Target, the DUF2188 domain-containing protein from Streptosporangium: MTQTKSDSSVSVIPGWRVILSDRGRMWASRVVPFTESQFDAGAERTVDADTLEELRAEVDRQEAVAAGDLRTP

Starting minibinder: SRELAQFIQMLEYFIESISNGRNRPRVLARARRGLARARGVWEEAERSEEARRSPELRANIVRAKALEAQLAEVLAQN

Predicted starting complex, target first:
Amino acid sequence: MTQTKSDSSVSVIPGWRVILSDRGRMWASRVVPFTESQFDAGAERTVDADTLEELRAEVDRQEAVAAGDLRTP
Amino acid sequence: SRELAQFIQMLEYFIESISNGRNRPRVLARARRGLARARGVWEEAERSEEARRSPELRANIVRAKALEAQLAEVLAQN
């Protein structure tokens, strides 16, 4: 590996693919789409945010909605 | 080029979802942000030296322009 730190960040957001990470706003899409039932519950496959930390928080919120843990989507 | 291909898939997802009635306010707002980013993404690809040598990349740029227009039309109806 190059010497880069990419190995320690290979799974930046497990189960999601980060897109456009260097153009000011970050986007991620879940590798395995949510089911129709999970979408109807309010979960979204694609999220975006200004920072990686915020992006991770958005992902966590979608996973919680999909799991039925979040009561107010 | 890989970023463009992934961005294209994202635009296709928004168009498909909204066209199938998955149009709640948060979905629409996110799609509008994606639309706002679309021009910058394919313009950067169009300016690249890779675009001069890669028919695949040029085809993706054409595709991205078409998807930008389609998404704008879909969003205008929602």

All structures and binding outcomes here are predictions from a modelled interface, not measurements.

## Variant 1: Arg22Tyr

The binder's Arg22 sits in a loop, against the target's Phe39. Is the Arg22Tyr variant predicted to bind more tightly than the starting design?

Prediction: No, far less tightly. No reliable bound structure emerges, so contacts cannot explain why tyrosine fares badly. Arg22 stays.

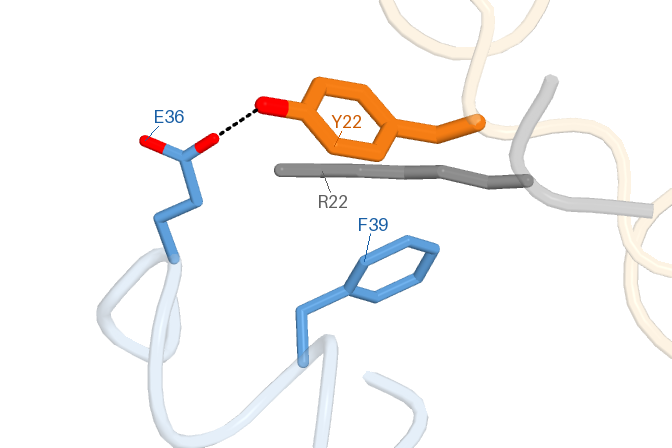
Arg22Tyr with target Glu36 and Phe39, the old side chain in gray, the new in orange and target residues in blue. Dashes in these pictures mark polar contacts in a single prediction; the description keeps to bonds found in a majority of the models.

## Variant 2: Arg33Glu

In binder helix 2, Arg33 lies against the target's Trp27 and forms a salt bridge with Asp48, close to the like-charged Arg25. Should Arg33Glu improve modelled binding?

Prediction: No, binding is much worse. The model again cannot place the binder reliably. Repulsion between the glutamate and target Asp48 is a plausible cause.

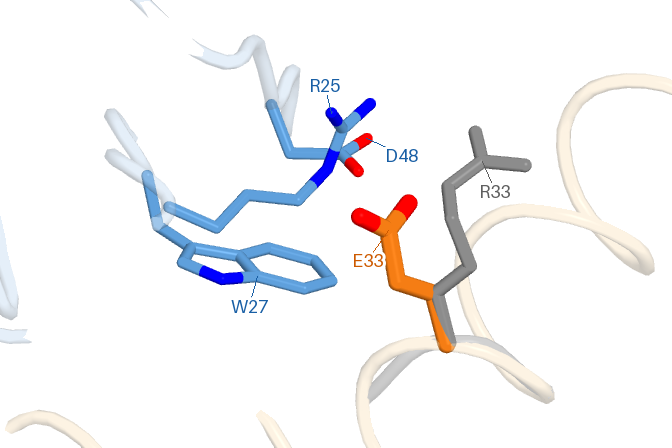
Arg33Glu, laid onto the earlier design's pose, with target Arg25, Trp27 and Asp48.

## Variant 3: Arg37Gln

Further along helix 2, the binder's Arg37 presses against the target's Arg23, pairing positive charges. Does Arg37Gln reduce predicted affinity?

Prediction: No, it raises it. Gln37 rests against target Arg25 and hydrogen-bonds to its backbone and to Trp27. A neutral amide probably helps by replacing repulsion with polar contacts. This becomes the best design so far.

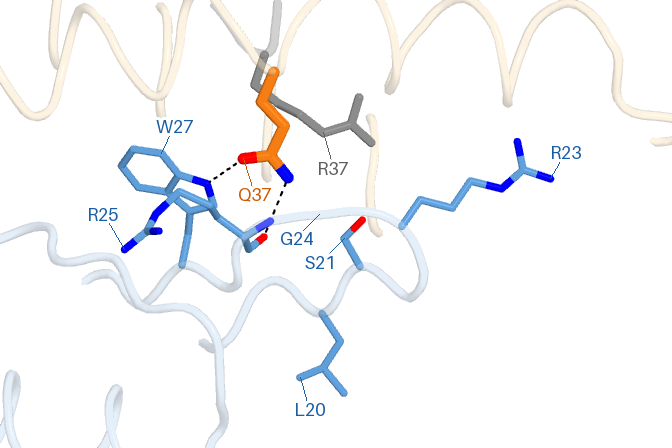
Arg37Gln with target Arg23, Arg25 and Trp27.

## Variant 4: Tyr13Asp and Ser17Asp

In binder helix 1, Tyr13 leans on the target's Arg45 and Thr46, while Ser17 has no lasting contact. With Tyr13Asp and Ser17Asp, is predicted binding stronger or weaker?

Prediction: Stronger. Asp13 forms salt bridges with target Arg17 and Arg45 and a hydrogen bond with Ser29, and Asp17 also pairs with Arg45. Acids appear to suit this basic patch, though the credit cannot be divided. Both are carried forward.

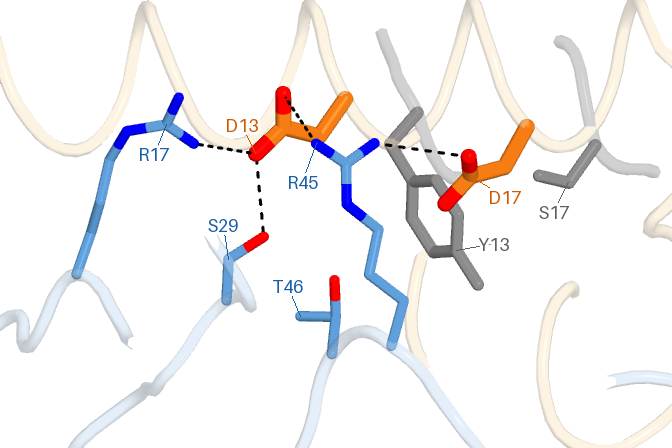
Tyr13Asp and Ser17Asp with target Arg17, Ser29, Arg45 and Thr46.

## Variant 5: Asp13Ser

The binder's Asp13 now engages the target's Arg17, Arg45 and Ser29. Is the Asp13Ser variant expected to bind more tightly than the best design so far?

Prediction: No, less tightly. Serine still touches target Arg45, but the salt bridges and the Ser29 hydrogen bond disappear. This lone substitution suggests that the carboxylate matters, and Asp13 stays.

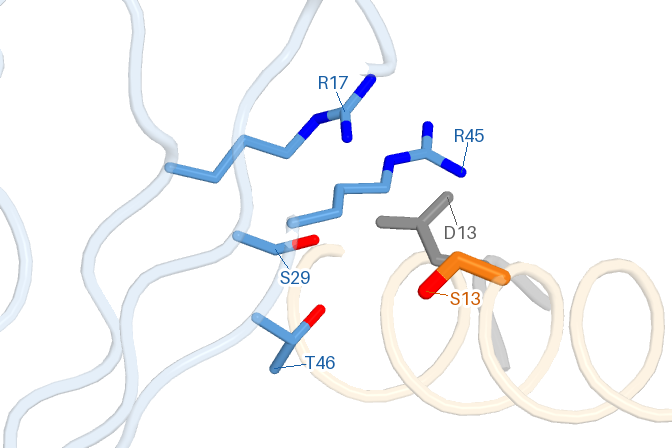
Asp13Ser with target Arg17, Ser29, Arg45 and Thr46.

## Variant 6: Arg26Lys and Gln37Trp

In binder helix 2, Arg26 lies against the target's Glu44, and Gln37 hydrogen-bonds to Ser21, Trp27 and the Arg25 backbone. Do Arg26Lys and Gln37Trp improve modelled binding?

Prediction: No, binding is much worse. Lys26 keeps the Glu44 contact. Trp37 retains the bond to target Ser21, but merely rests against Arg23, Arg25 and Trp27. Its bulk may be a poor exchange for hydrogen bonds, although the lysine could share the blame.

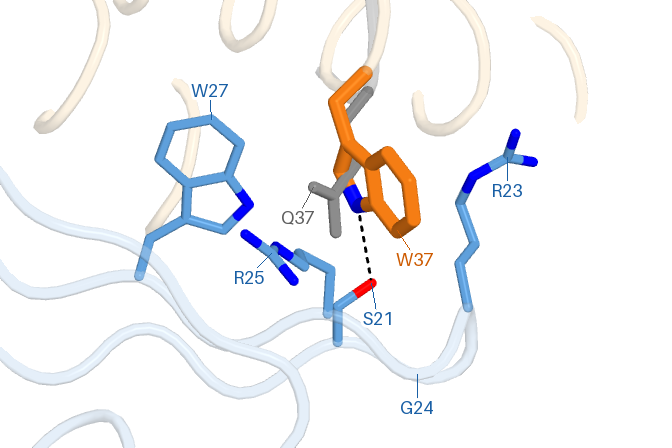
Gln37Trp with target Ser21, Arg23, Arg25 and Trp27.

## Variant 7: Phe14Leu and Asp17Ala

In binder helix 1, Phe14 touches the target's Trp27 and Thr46, and Asp17 pairs with Arg45. Do Phe14Leu and Asp17Ala reduce predicted affinity?

Prediction: Yes, they reduce it. Leu14 reaches Thr46 but not Trp27, and Ala17 loses hold of the target. Less hydrophobic contact, the missing salt bridge, or both may be responsible.

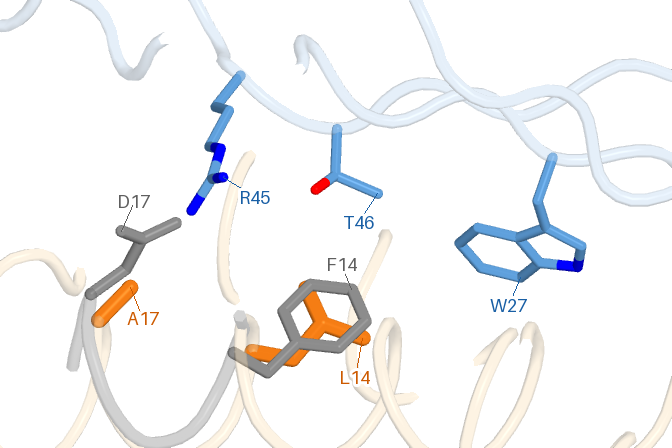
Phe14Leu and Asp17Ala with target Trp27, Arg45 and Thr46.

## Variant 8: Gln6Asp, Arg24Gln and Arg26His

Gln6, in binder helix 1, hydrogen-bonds to the target's Val18 backbone and touches Ile19. The binder's loop residue Arg24 bonds to the backbone of target Phe39, Gly42 and Ala43 and forms a salt bridge with Glu44, which Arg26 also touches. With Gln6Asp, Arg24Gln and Arg26His, is predicted binding stronger or weaker?

Prediction: Much weaker. Asp6 loses the backbone bond, His26 stays against Glu44, and Gln24 only grazes Phe39 and Asp40. The loss of Arg24's network is a likely cause, but it is not isolated.

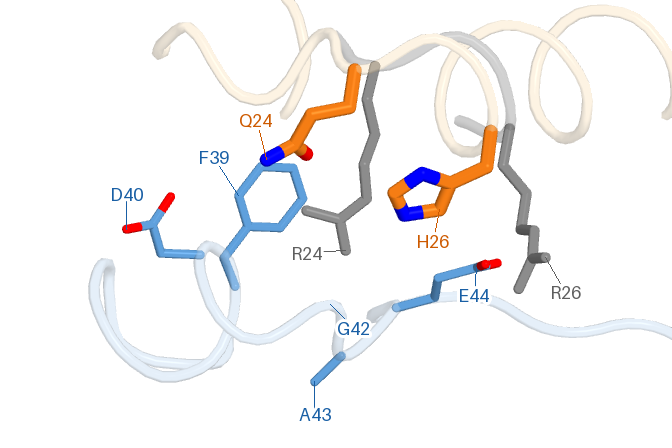
Arg24Gln and Arg26His with target Phe39, Gly42, Ala43 and Glu44.

## Variant 9: Phe7Tyr, Met10Glu and Asp13His

In binder helix 1, Phe7 and Met10 cover the target's Ile19 and Trp27, with Met10 also reaching Thr46. Asp13 pairs with target Arg17 and Arg45. Is the variant with Phe7Tyr, Met10Glu and Asp13His predicted to bind more tightly?

Prediction: No, far less tightly. Tyr7 keeps only Ile19, and Glu10 trades its hydrophobic contacts for a hydrogen bond to Ser29. His13 still bonds to Ser29 but forms no salt bridges. Weakening the nonpolar and charged contacts together probably accounts for the drop.

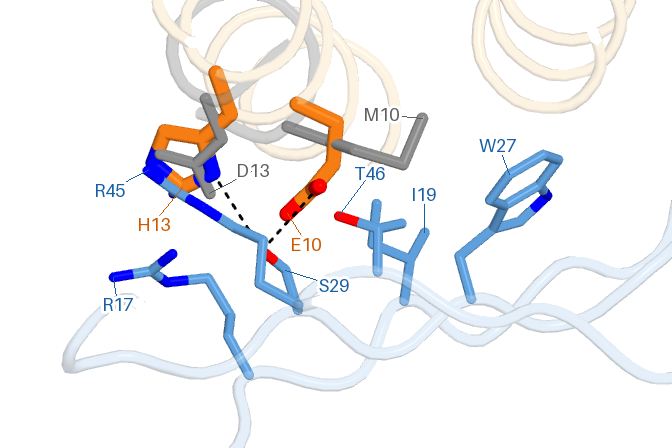
Asp13His and Met10Glu with target Arg17, Ile19, Trp27, Ser29 and Arg45.

## Variant 10: Arg26Asn

The binder's Arg26 lies along the target's Glu44. Does Arg26Asn on its own improve modelled binding?

Prediction: No, it binds worse. Asparagine hardly reaches Glu44, and some helix 1 contacts also fall away. A long, positive side chain probably suits this acidic neighbour better, so Arg26 stays.

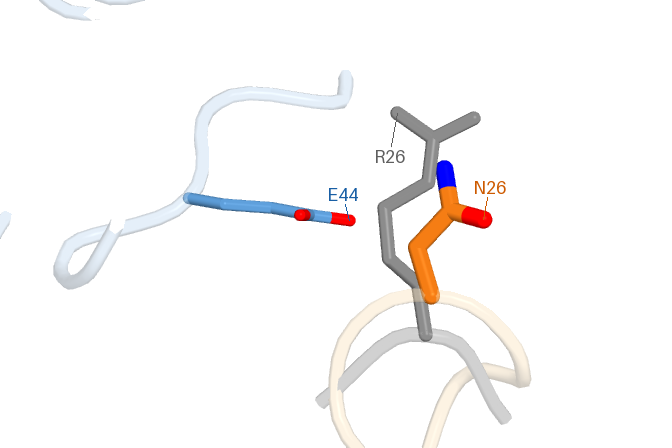
Arg26Asn with target Glu44.

## Variant 11: Arg2Asn

Arg2, at the start of binder helix 1, has no persistent contact with the target. Does Arg2Asn reduce predicted affinity?

Prediction: No, it leaves it about the same. Asn2 makes no lasting contact either, which suggests that this position lies outside the interface. The substitution is not kept.

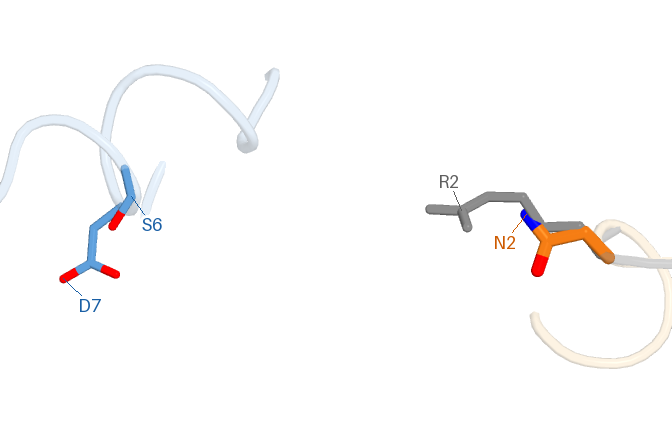
Arg2Asn with target Ser6 and Asp7.

## Variant 12: Glu3Tyr, Arg30Glu and Arg33Tyr

Glu3, in binder helix 1, hydrogen-bonds to the target's Ser21. In helix 2, Arg30 pairs with target Glu44 and Asp48, bonds to the Thr46 backbone and touches Val47, while Arg33 meets Trp27 and Asp48. With Glu3Tyr, Arg30Glu and Arg33Tyr, is predicted binding stronger or weaker?

Prediction: Much weaker. Tyr3 rests against target Ile19, Leu20 and Ser21, and Tyr33 keeps Trp27 but loses the salt bridge. Glu30 gives up the arginine's contacts and sits near the like-charged Asp48. That reversal is the leading suspect, though it is not tested alone.

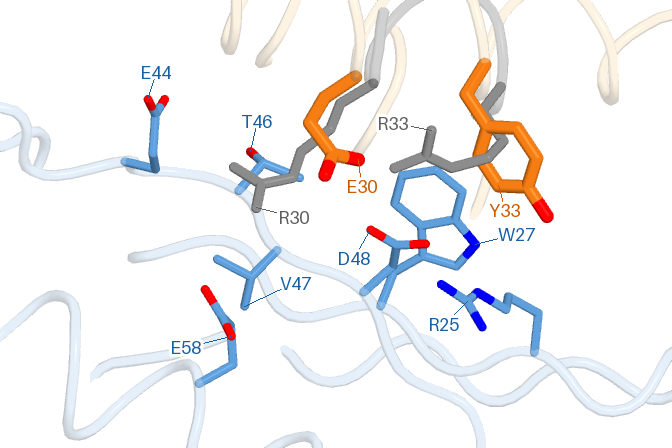
Arg30Glu and Arg33Tyr with target Trp27, Glu44, Thr46, Val47 and Asp48.

## Variant 13: Arg24Asn and Arg26Lys

The binder's Arg24 holds the target's backbone at Phe39, Gly42 and Ala43, and both it and Arg26 contact Glu44. Is the variant with Arg24Asn and Arg26Lys expected to bind more tightly than the best design so far?

Prediction: No, far less tightly. Lys26 gains a salt bridge with Glu44, but Asn24 only brushes Phe39. A short amide seems unable to replace arginine's reach and hydrogen-bond donors, although the lysine's own effect remains unknown.

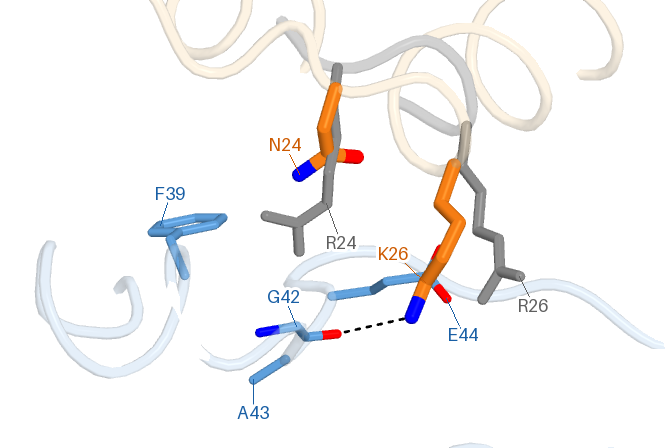
Arg24Asn and Arg26Lys with target Phe39, Gly42, Ala43 and Glu44.

## Variant 14: Arg33His

The binder's Arg33 touches the target's Trp27 and pairs with Asp48, with Arg25 close by. Does Arg33His improve modelled binding?

Prediction: No, binding stays about the same. His33 lies against target Arg25 and Trp27 without the salt bridge, whose loss may be offset by less repulsion from Arg25. This suggests that Arg33Glu suffers more from its added negative charge than from the missing arginine. Arg33 is retained.

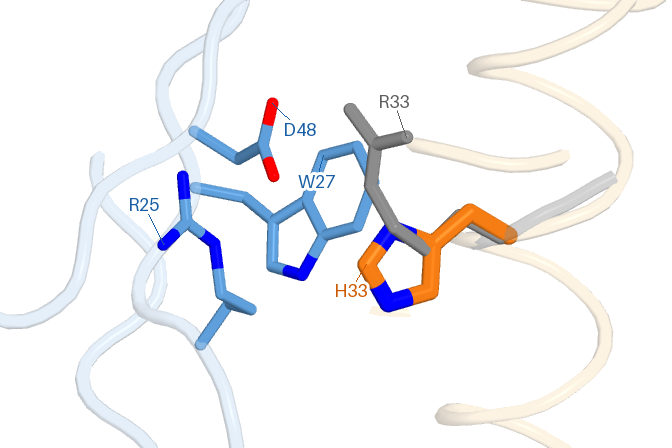
Arg33His with target Arg25, Trp27 and Asp48.

## Variant 15: Asp17Asn, Arg24Tyr and Arg33Tyr

The binder's Asp17, Arg24 and Arg33 form salt bridges with the target's Arg45, Glu44 and Asp48, respectively, and Arg24 also grips the target backbone. Do Asp17Asn, Arg24Tyr and Arg33Tyr reduce predicted affinity?

Prediction: Yes, sharply. There is no dependable bound structure to inspect. The result fits the other variants lacking Arg24, but any of these substitutions could contribute.

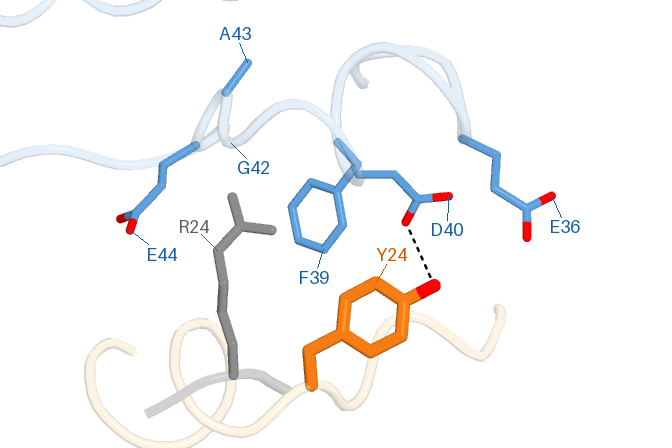
Arg24Tyr with target Phe39, Gly42, Ala43 and Glu44.

## Variant 16: Asn23Thr, Glu73Arg and Val74Leu

The binder's loop residue Asn23 only grazes the target's Phe39, and Glu73 and Val74 in helix 4 have no stable target contact. With Asn23Thr, Glu73Arg and Val74Leu, is predicted binding stronger or weaker?

Prediction: Stronger. The new side chains engage the target no more than the old ones, so their contacts do not explain the gain. Elsewhere, binder Val27 meets target Phe39 and binder Arg30 meets Trp27, but those contacts also appear in variants that fare worse. All three substitutions are carried forward.

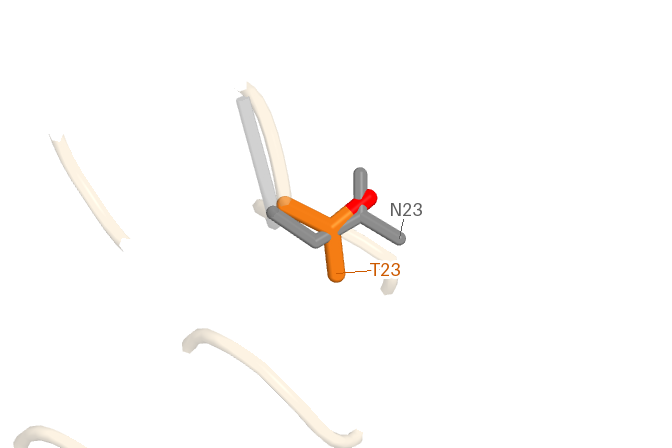
Asn23Thr, with no target residue close enough to be drawn.

## What the predictions favor

Variant 16 is the best design overall, predicted to bind far better than the starting one. It carries Tyr13Asp, Ser17Asp, Asn23Thr, Arg37Gln, Glu73Arg and Val74Leu.

Final sequence: SRELAQFIQMLEDFIEDISNGRTRPRVLARARRGLAQARGVWEEAERSEEARRSPELRANIVRAKALEAQLARLLAQN

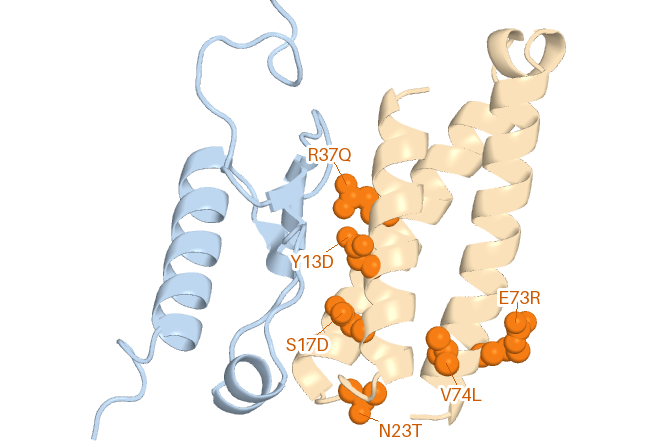
The final complex, with the target in pale blue, the binder in pale orange and side chains that differ from the start as orange spheres.

On binder helix 1, the predictions favor acids facing the target's Arg17 and Arg45, most clearly Asp13, with Asp17 alongside. They also favor keeping the hydrophobic Phe7, Met10 and Phe14 over target Ile19, Trp27 and Thr46, though that evidence comes from combined substitutions.

In the binder's loop and helix 2, they favor arginines: Arg22 against target Phe39, Arg24 at the backbone of Phe39, Gly42 and Ala43, Arg26 beside Glu44, and Arg30 bridging Glu44 and Asp48. Only Arg22 and Arg26 are supported by single substitutions. Binder position 33 accepts arginine or histidine against target Trp27, and position 37 does best with a neutral, hydrogen-bonding glutamine.

The predictions argue against acids near target Asp48, positive charge against target Arg23, and giving up hydrogen bonds or salt bridges for aromatic bulk at binder positions 24 and 37.